Client: Which surface of the target, holo-[acyl-carrier-protein] synthase from Actinomycetota, does this nanobody cover?

Target: MVIGVGVDVVDVERFRASLTRTPTMRDRIFTPAELDHVATKFDPVLSLAARFAAREAVMKAMGLGLGAFGFHDASVRIDDAGAPHLIISGQAATLAVERGIDTWHLSLAHDAGVATAMVVASGQP

Starting nanobody: EVQLQESGGGLVQAGGSLRLSCAASGSFFSIIIGGWYRQAPGKQREVVAVILSDGAAAYVDSVKGRFTISRDNAKNTVYLQMNSLKPEDTAVYYCNVKAKGPGLSDEWGKGTLVTVSS

Computed backbone of the complex, before any changes:
């Protein structure tokens, strides 16, 4: 049963400028595993912007705003087939359980300078 | 700058259909994400359906199979086809559009009332 849907967009060049201006954001927002994964990409900022959008989309799927859980509580891993998956932990996991959420679906994309995330939160009543 | 005009709401009997439209105008190149949300009296606004630029869509279970979100990029319009309407679908329906122009915009419509009578 779909309990919530969240979507978000991030302007890639604005996000790049923010990371350049405040380099500590990289470690504050993204997990070491995420940073290691994107380091192999031609332009890591495209992937990082999508992963930031994913965090915002998770918050929206639960009806929450920024600050409801830590940035590392909602991270992205890529499976062997190249598909993105959410790793929900810490306070985010607690909030998900409270809402009956047991399954997450994630779509990531970037096109025309925009990174997009769509998150579907599902559970059983 | 993006402005949204919703239309298509009204009063309909249970089992009936309505089609909501959300026309975007202003300074933008493309709609990135379209969405429909609703707020029933005394409740929080909830997501109904969202659609991405490639047509991929997601729905909450309460409307899945009855409602269809779609978009017409040539008209910069997002639609919600609502079939098999139930009294519990009664709400003010809001369009949300995330659009790319000189920057990103995230705009909400004023809402259109849908009333489903038994």
């Amino acid at each position: 049963m779909v309990i919530g849907v969240g979507v978000d967009v991030v302007d890639v060049e604005r996000f790049r400028a923010s990371l350049t201006r405040t380099p500590t954001m990289r470690d504050r927002i993204f997990t070491p595993a995420e940073l290691d994964h994107v380091a192999t990409k031609f332009d890591p900022v495209l992937s990082l912007a999508a992963r930031f959008a994913a965090r915002e989309a998770v918050m929206k799927a639960m009806g929450l705003g920024l600050g409801a859980f830590g940035f590392h509580d909602a991270s992205v891993r890529i499976d062997d087939a190249g598909a993105p998956h959410l790793i929900i932990s810490g306070q985010a996991a607690t909030l998900a359980v409270e809402r009956g959420i047991d399954t997450w679906h994630l779509s990531l994309a970037h096109d025309a300078g925009v990174a997009t995330a769509m998150v579907v939160a599902s559970g059983q009543p | 700058e993006v402005q949204l005009q919703e239309s298509g709401g009204g009063l309909v009997q249970a089992g009936g259909s309505l089609r909501l439209s959300c026309a975007a105008s202003g300074s933008f190149f493309s709609i990135i994400i379209g969405g429909w949300y609703r707020q029933a009296p005394g409740k929080q606004r909830e997501v109904v359906a969202v659609i991405l630029s490639d047509g991929a869509a997601a729905y909450v279970d309460s409307v899945k199979g009855r409602f269809t979100i779609s978009r017409d990029n040539a008209k910069n319009t997002v639609y919600l086809q609502m079939n098999s309407l139930k009294p519990e679908d009664t709400a003010v329906y809001y369009c949300n559009v995330k659009a790319k122009g000189p920057g990103l915009s995230d705009e909400w419509g004023k809402g259109t009332l849908v009333t489903v009578s038994s």

Consultant: It covers a largely hydrophobic face of beta strands, including the target's Val5, Val7, Val9, Val114 and Met118, with Asp11 at the edge. Numbering is sequential along each chain, with no antibody scheme. All structures and outcomes here are computed, and none is measured.

Client: For the first round, how do Ile32Leu, Ile33Val, Leu52Ile and Ala57Thr in the nanobody affect affinity?

Consultant: Predicted affinity increases, making this the running best. In CDR1, Leu32 keeps the target's Val9 and adds Val114, while the smaller Val33 keeps only Val7, releasing Val9 and Thr116. In CDR2, Ile52 reaches Thr116 as well as Met118, which Thr57 now grazes. The binder's Ser53 also meets the target's Asp111. The hydrophobic side chains probably fit better, though no single substitution can take the credit.

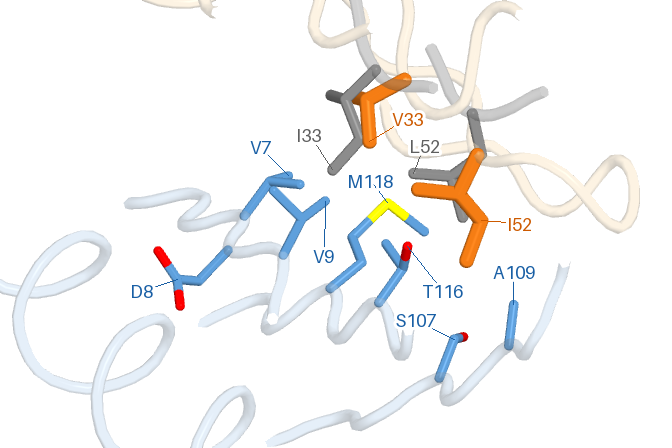
Ile33Val and Leu52Ile are shown near the target's Val7, Val9, Thr116 and Met118, with old side chains gray, new ones orange and target residues blue. Throughout, dashed lines are the polar contacts of just the one model drawn; the text follows the consensus of the predictions, so the two can differ.

Client: Which way do Leu32Met, Val50Asp, Ile52Gly and Lys100Thr move binding?

Consultant: Far downward, in the prediction, and the nanobody docks differently. Met32 now lies against the target's Met25, Ile29, Phe52 and Phe71, Asp50 pairs with its Arg28, and Thr100 meets its Leu66. Losing two hydrophobic CDR2 side chains and the salt bridge from CDR3's Lys100 to the target's Asp11 plausibly undermines the original pose.

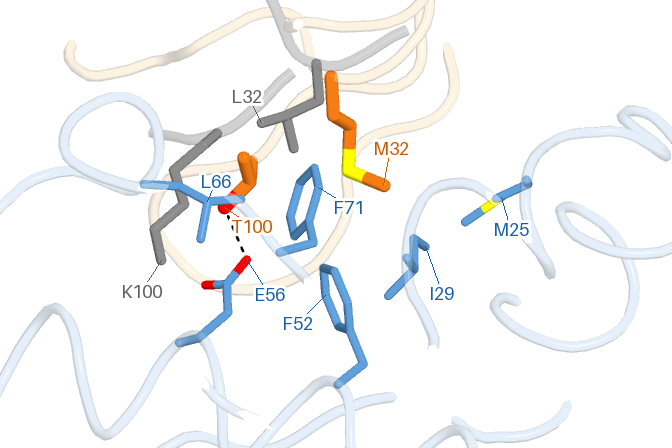
Leu32Met and Lys100Thr are shown near the target's Met25, Ile29, Phe52, Leu66 and Phe71, with the old binder laid onto the new pose.

Client: Back on the running best, do Val33Phe, Asp54Phe and Lys100Asp leave binding intact?

Consultant: No, they severely impair predicted binding, and no reliable pose emerges. Previously Val33 touched the target's Val7, Asp54 its Ala109, and Lys100 its Asp11. An aspartate at 100 could turn attraction into repulsion, and the rings may crowd the interface.

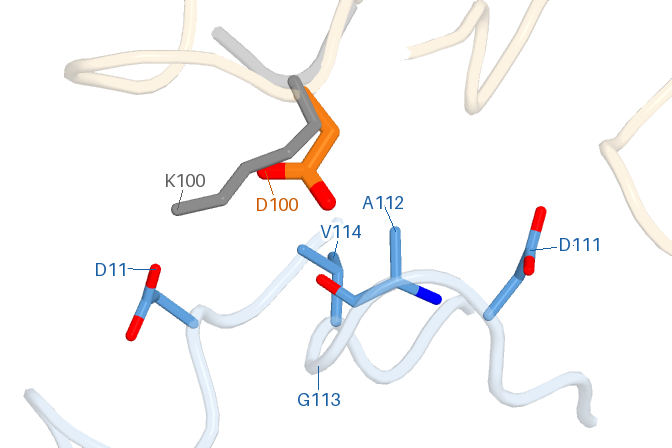
Lys100Asp is shown near the target's Asp11, Asp111 and Val114, with the variant laid onto the earlier pose.

Client: What is the effect of Ser53Lys alone?

Consultant: Predicted affinity drops sharply. Lys53 turns serine's contact with the target's Asp111 into a salt bridge, but the binder's Val50 and Ile52 both lose Met118, and Ile52 also loses Thr116. Accommodating the long lysine seems to cost CDR2 more in hydrophobic contact than the charge pair repays.

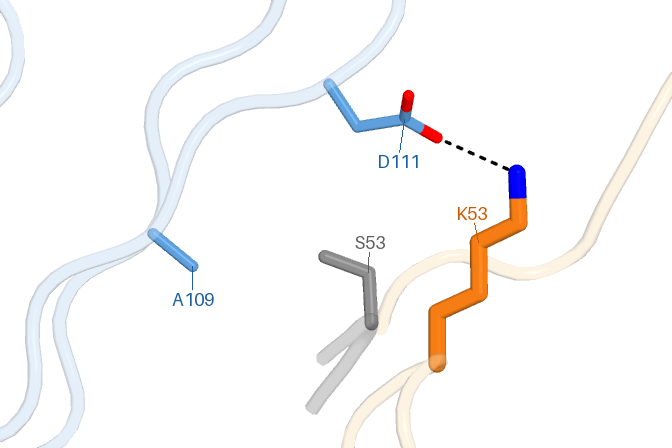
Ser53Lys is shown beside the target's Ala109 and Asp111.

Client: In what direction do Leu32Arg, Val33Ile, Tyr59Leu and Lys100Tyr take binding?

Consultant: Steeply downward, by computation, with no dependable pose. Arginine puts a charge where Leu32 lay against the target's Val9 and Val114, and tyrosine cannot replace Lys100's salt bridge to Asp11. Both are likelier causes than restoring the starting Ile33, but they cannot be separated.

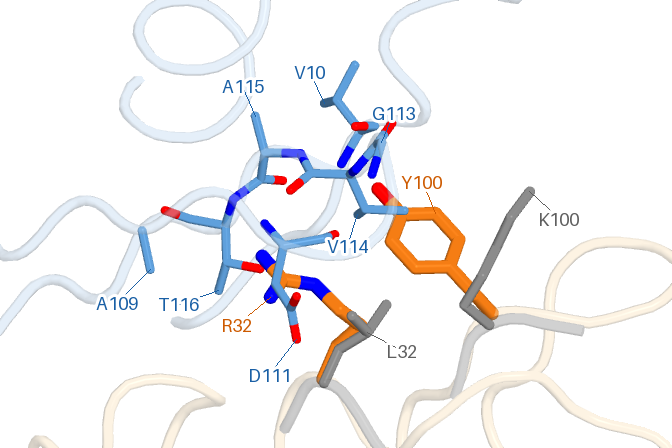
Lys100Tyr and Leu32Arg are shown near the target's Val10, Asp111 and Val114, with the variant laid onto the earlier pose.

Client: Is binding preserved with Tyr59Arg?

Consultant: No, it is predicted to weaken. Either side chain at this CDR2 position only skims the target's Val2. The binder's Ser53 loses Asp111, hinting at a shift in the loop, but the contacts offer no clear explanation.

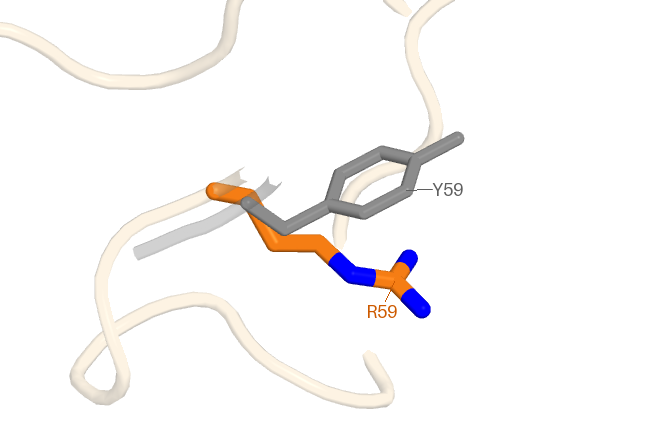
Tyr59Arg is shown with no target residue close enough to draw.

Client: How does affinity respond to Val33Ser, Thr57Ile and Leu104Phe?

Consultant: Predicted affinity decreases greatly, and the nanobody has no convincing placement. Serine offers less hydrophobic surface to the target's Val7, while phenylalanine may be too bulky where CDR3's Leu104 rested against Val9, Val10, Asp11 and Val114. Thr57 made only marginal contact with Met118.

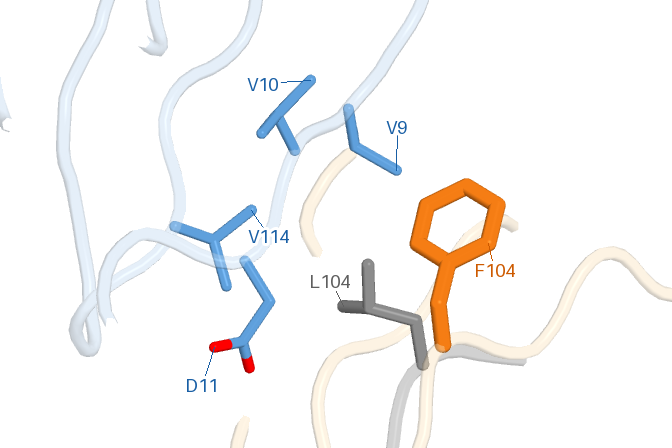
Leu104Phe is shown near the target's Val9, Val10, Asp11 and Val114, with the variant laid onto the earlier pose.

Client: Where does Asp54Asn move binding?

Consultant: Strongly upward, in the prediction, and it becomes the running best. Asn54 keeps the target's Ala109 and adds a hydrogen bond to the backbone of Leu108. The binder's Leu32 also gains Asp111, and its Lys100 gains Ala112. Unlike aspartate, the neutral amide can donate a hydrogen bond, which probably suits this strand, and dropping a negative charge may help near the target's Asp111.

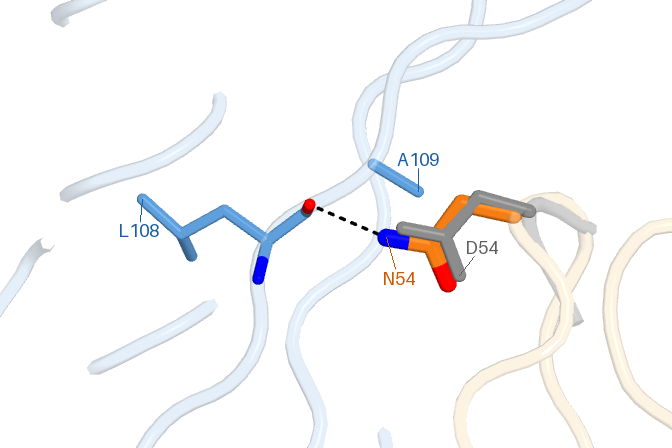
Asp54Asn is shown beside the target's Leu108 and Ala109.

Client: Does binding hold up under Phe28Ile, Thr57Val and Ala99Val?

Consultant: Yes, predicted binding improves, so all three join the running best. Positions 28 and 99 have no lasting target contact before or after, and 57 still just brushes Met118. The binder's Ser30 gains a hydrogen bond to Asp111, while its Val50 loses Val7 and its Leu104 loses Val9. The benefit may come indirectly, through loop shape.

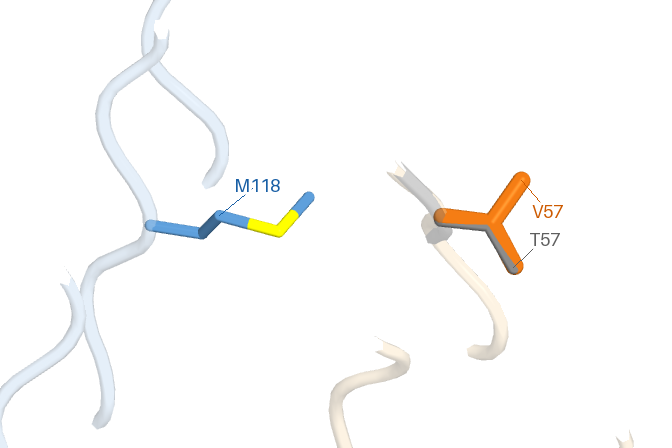
Thr57Val is shown near the target's Met118.

Client: What do Leu32Thr, Ala56Gln and Leu104Met do to affinity?

Consultant: Computed affinity falls a long way. Thr32 merely grazes the target's Val9, where leucine engaged Val9, Asp111 and Val114. Gln56 gives up alanine's light contact with Ser107 and Met118, and Met104 trades Asp11 and Val114 for Val9. The hydrogen bonds from the binder's Ser30 and Asn54 disappear too, suggesting a widely loosened fit.

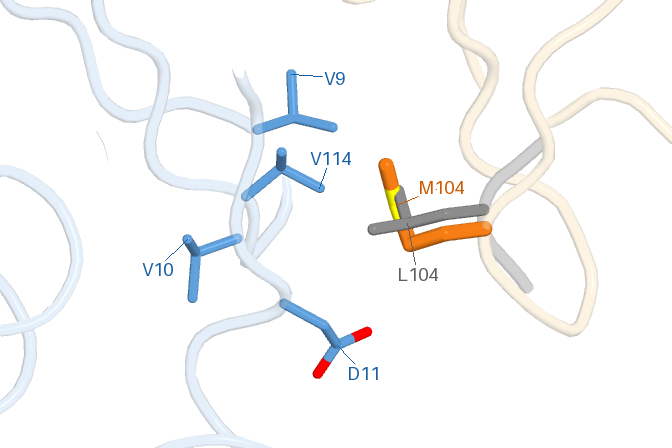
Leu104Met is shown near the target's Val9, Val10, Asp11 and Val114.

Client: Does Lys98Ser send binding up or down?

Consultant: Down, as modelled. Serine removes a positive charge near the target's Lys60 and keeps Val9, but no longer reaches Val7. The binder's Lys100 also loses Val114, and its Ser30 the bond to Asp111. The long hydrocarbon stem of this CDR3 lysine may be worth more than any repulsion costs.

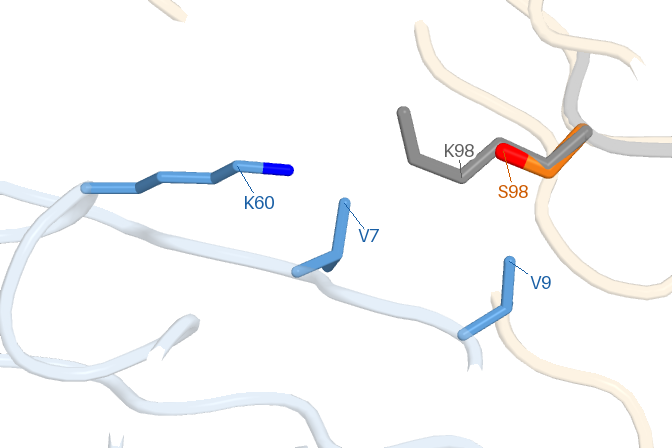
Lys98Ser is shown near the target's Val7, Val9 and Lys60.

Client: Do Leu32Val, Asn54Val and Ala58Ile leave binding intact?

Consultant: No, predicted binding suffers badly. The shorter Val32 retains only the target's Val114. Val54 has no side-chain donor, and both the Leu108 bond and the Ala109 contact vanish. In CDR2, Ile58 adds Val120 to alanine's Val5 and Met118, apparently too little to compensate.

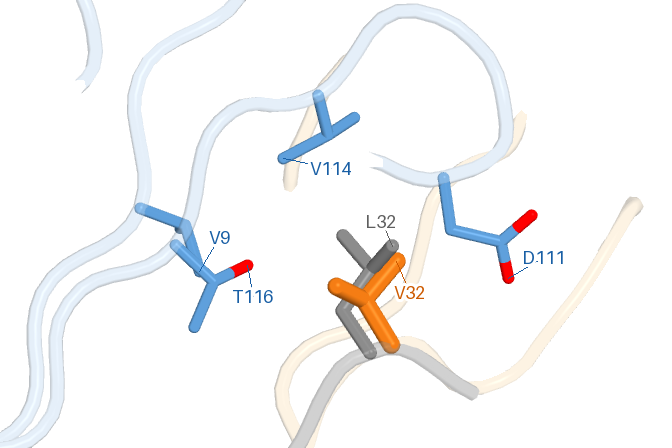
Leu32Val is shown near the target's Val9, Asp111, Val114 and Thr116.

Client: How do Leu32Ile, Lys98Arg and Pro102Glu affect affinity?

Consultant: Predicted affinity is much lower. Ile32 keeps the target's Asp111 and Val114 but loses Val9. Arg98 stays near the like-charged Lys60 while losing Val7 and Val9, so length alone seems insufficient there. Position 102 makes no consistent contact either way, though removing proline could loosen CDR3.

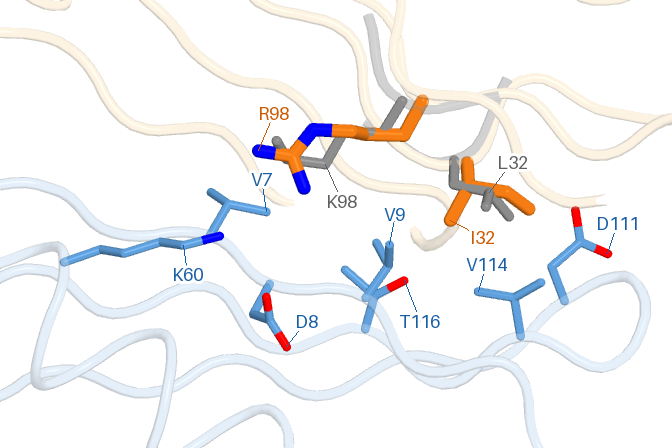
Leu32Ile and Lys98Arg are shown near the target's Val7, Val9, Lys60, Asp111 and Val114.

Client: Which way does binding go with Leu32Phe, Val50Tyr and Tyr59Ser?

Consultant: Far downward, the prediction says. Phe32 exchanges the target's Val9 for Ala112, Tyr50 exchanges Met118 for Val7, and Ser59 remains marginal at Val2. The binder's framework Val47 loses Val5, and its Ser30 loses the Asp111 bond. The rings may be too large for a close fit.

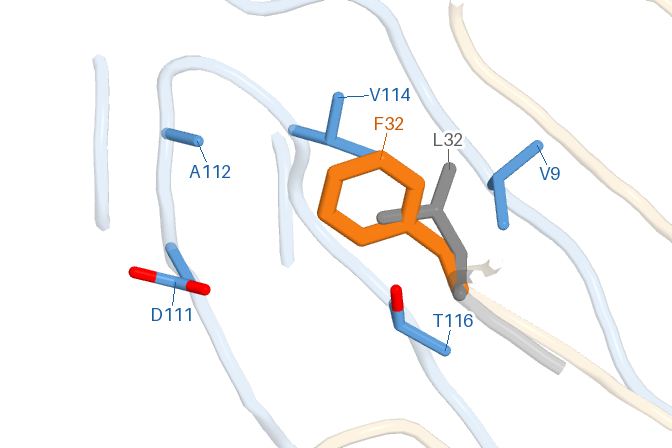
Leu32Phe is shown near the target's Val9, Asp111, Ala112 and Val114.

Client: Does binding survive Val50Lys?

Consultant: No, predicted binding deteriorates drastically, leaving no trustworthy pose. Val50 sits against the target's Val5 and Met118, where a charged lysine would probably be buried without a partner.

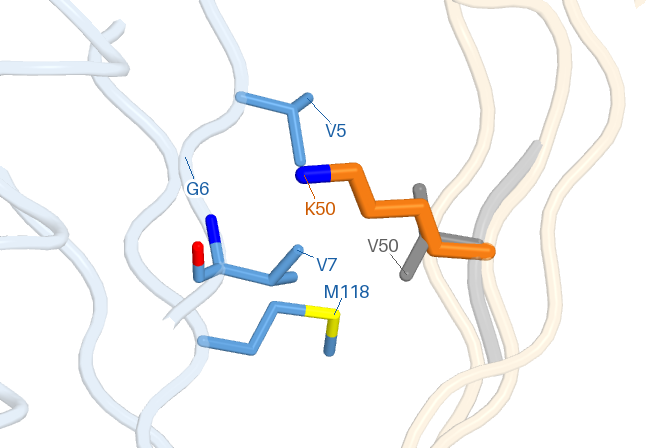
Val50Lys is shown near the target's Val5, Val7 and Met118, with the variant laid onto the earlier pose.

Client: Which design is best overall?

Consultant: The one carrying Phe28Ile, Ile32Leu, Ile33Val, Leu52Ile, Asp54Asn, Ala57Val and Ala99Val. It has a confidently modelled interface and is predicted to bind far better than the start.

Final nanobody: EVQLQESGGGLVQAGGSLRLSCAASGSIFSILVGGWYRQAPGKQREVVAVIISNGAVAYVDSVKGRFTISRDNAKNTVYLQMNSLKPEDTAVYYCNVKVKGPGLSDEWGKGTLVTVSS

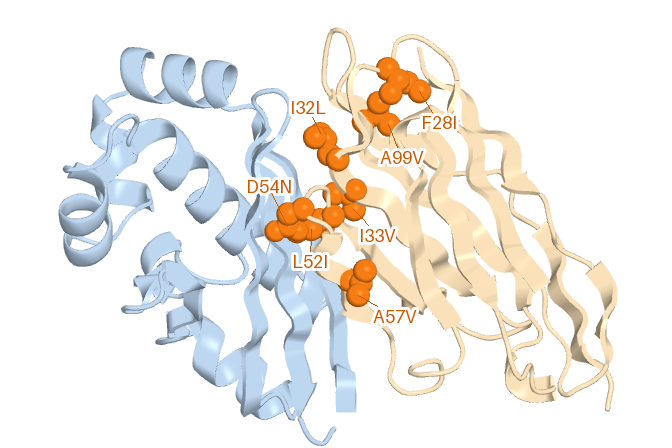
The final complex shows the target in pale blue and the binder in pale orange, with side chains that differ from the start as orange spheres.

Client: So what does this target want from a binder?

Consultant: The predictions favor aliphatic side chains across its strands: the binder's Leu32 against Val9 and Val114, Val33 against Val7, Val47 against Val5, Val50 and Ala58 against Val5 and Met118, Ile52 against Thr116 and Met118, and Leu104 against Val114. Around them, they favor polar partners: Asn54 for the target's Leu108 backbone, Ser30 for Asp111, Lys100 for Asp11, and Asp61 for the Val2 backbone.

Single substitutions give the clearest guidance: use asparagine over aspartate at 54, keep Tyr59 and Lys98, and avoid lysine at 50 or 53. Aromatic rings at 32, 33, 50 or 104 and replacements for Lys100 also look unfavorable, though they appear only alongside other substitutions. A new salt bridge is not expected to help if it displaces the hydrophobic contacts.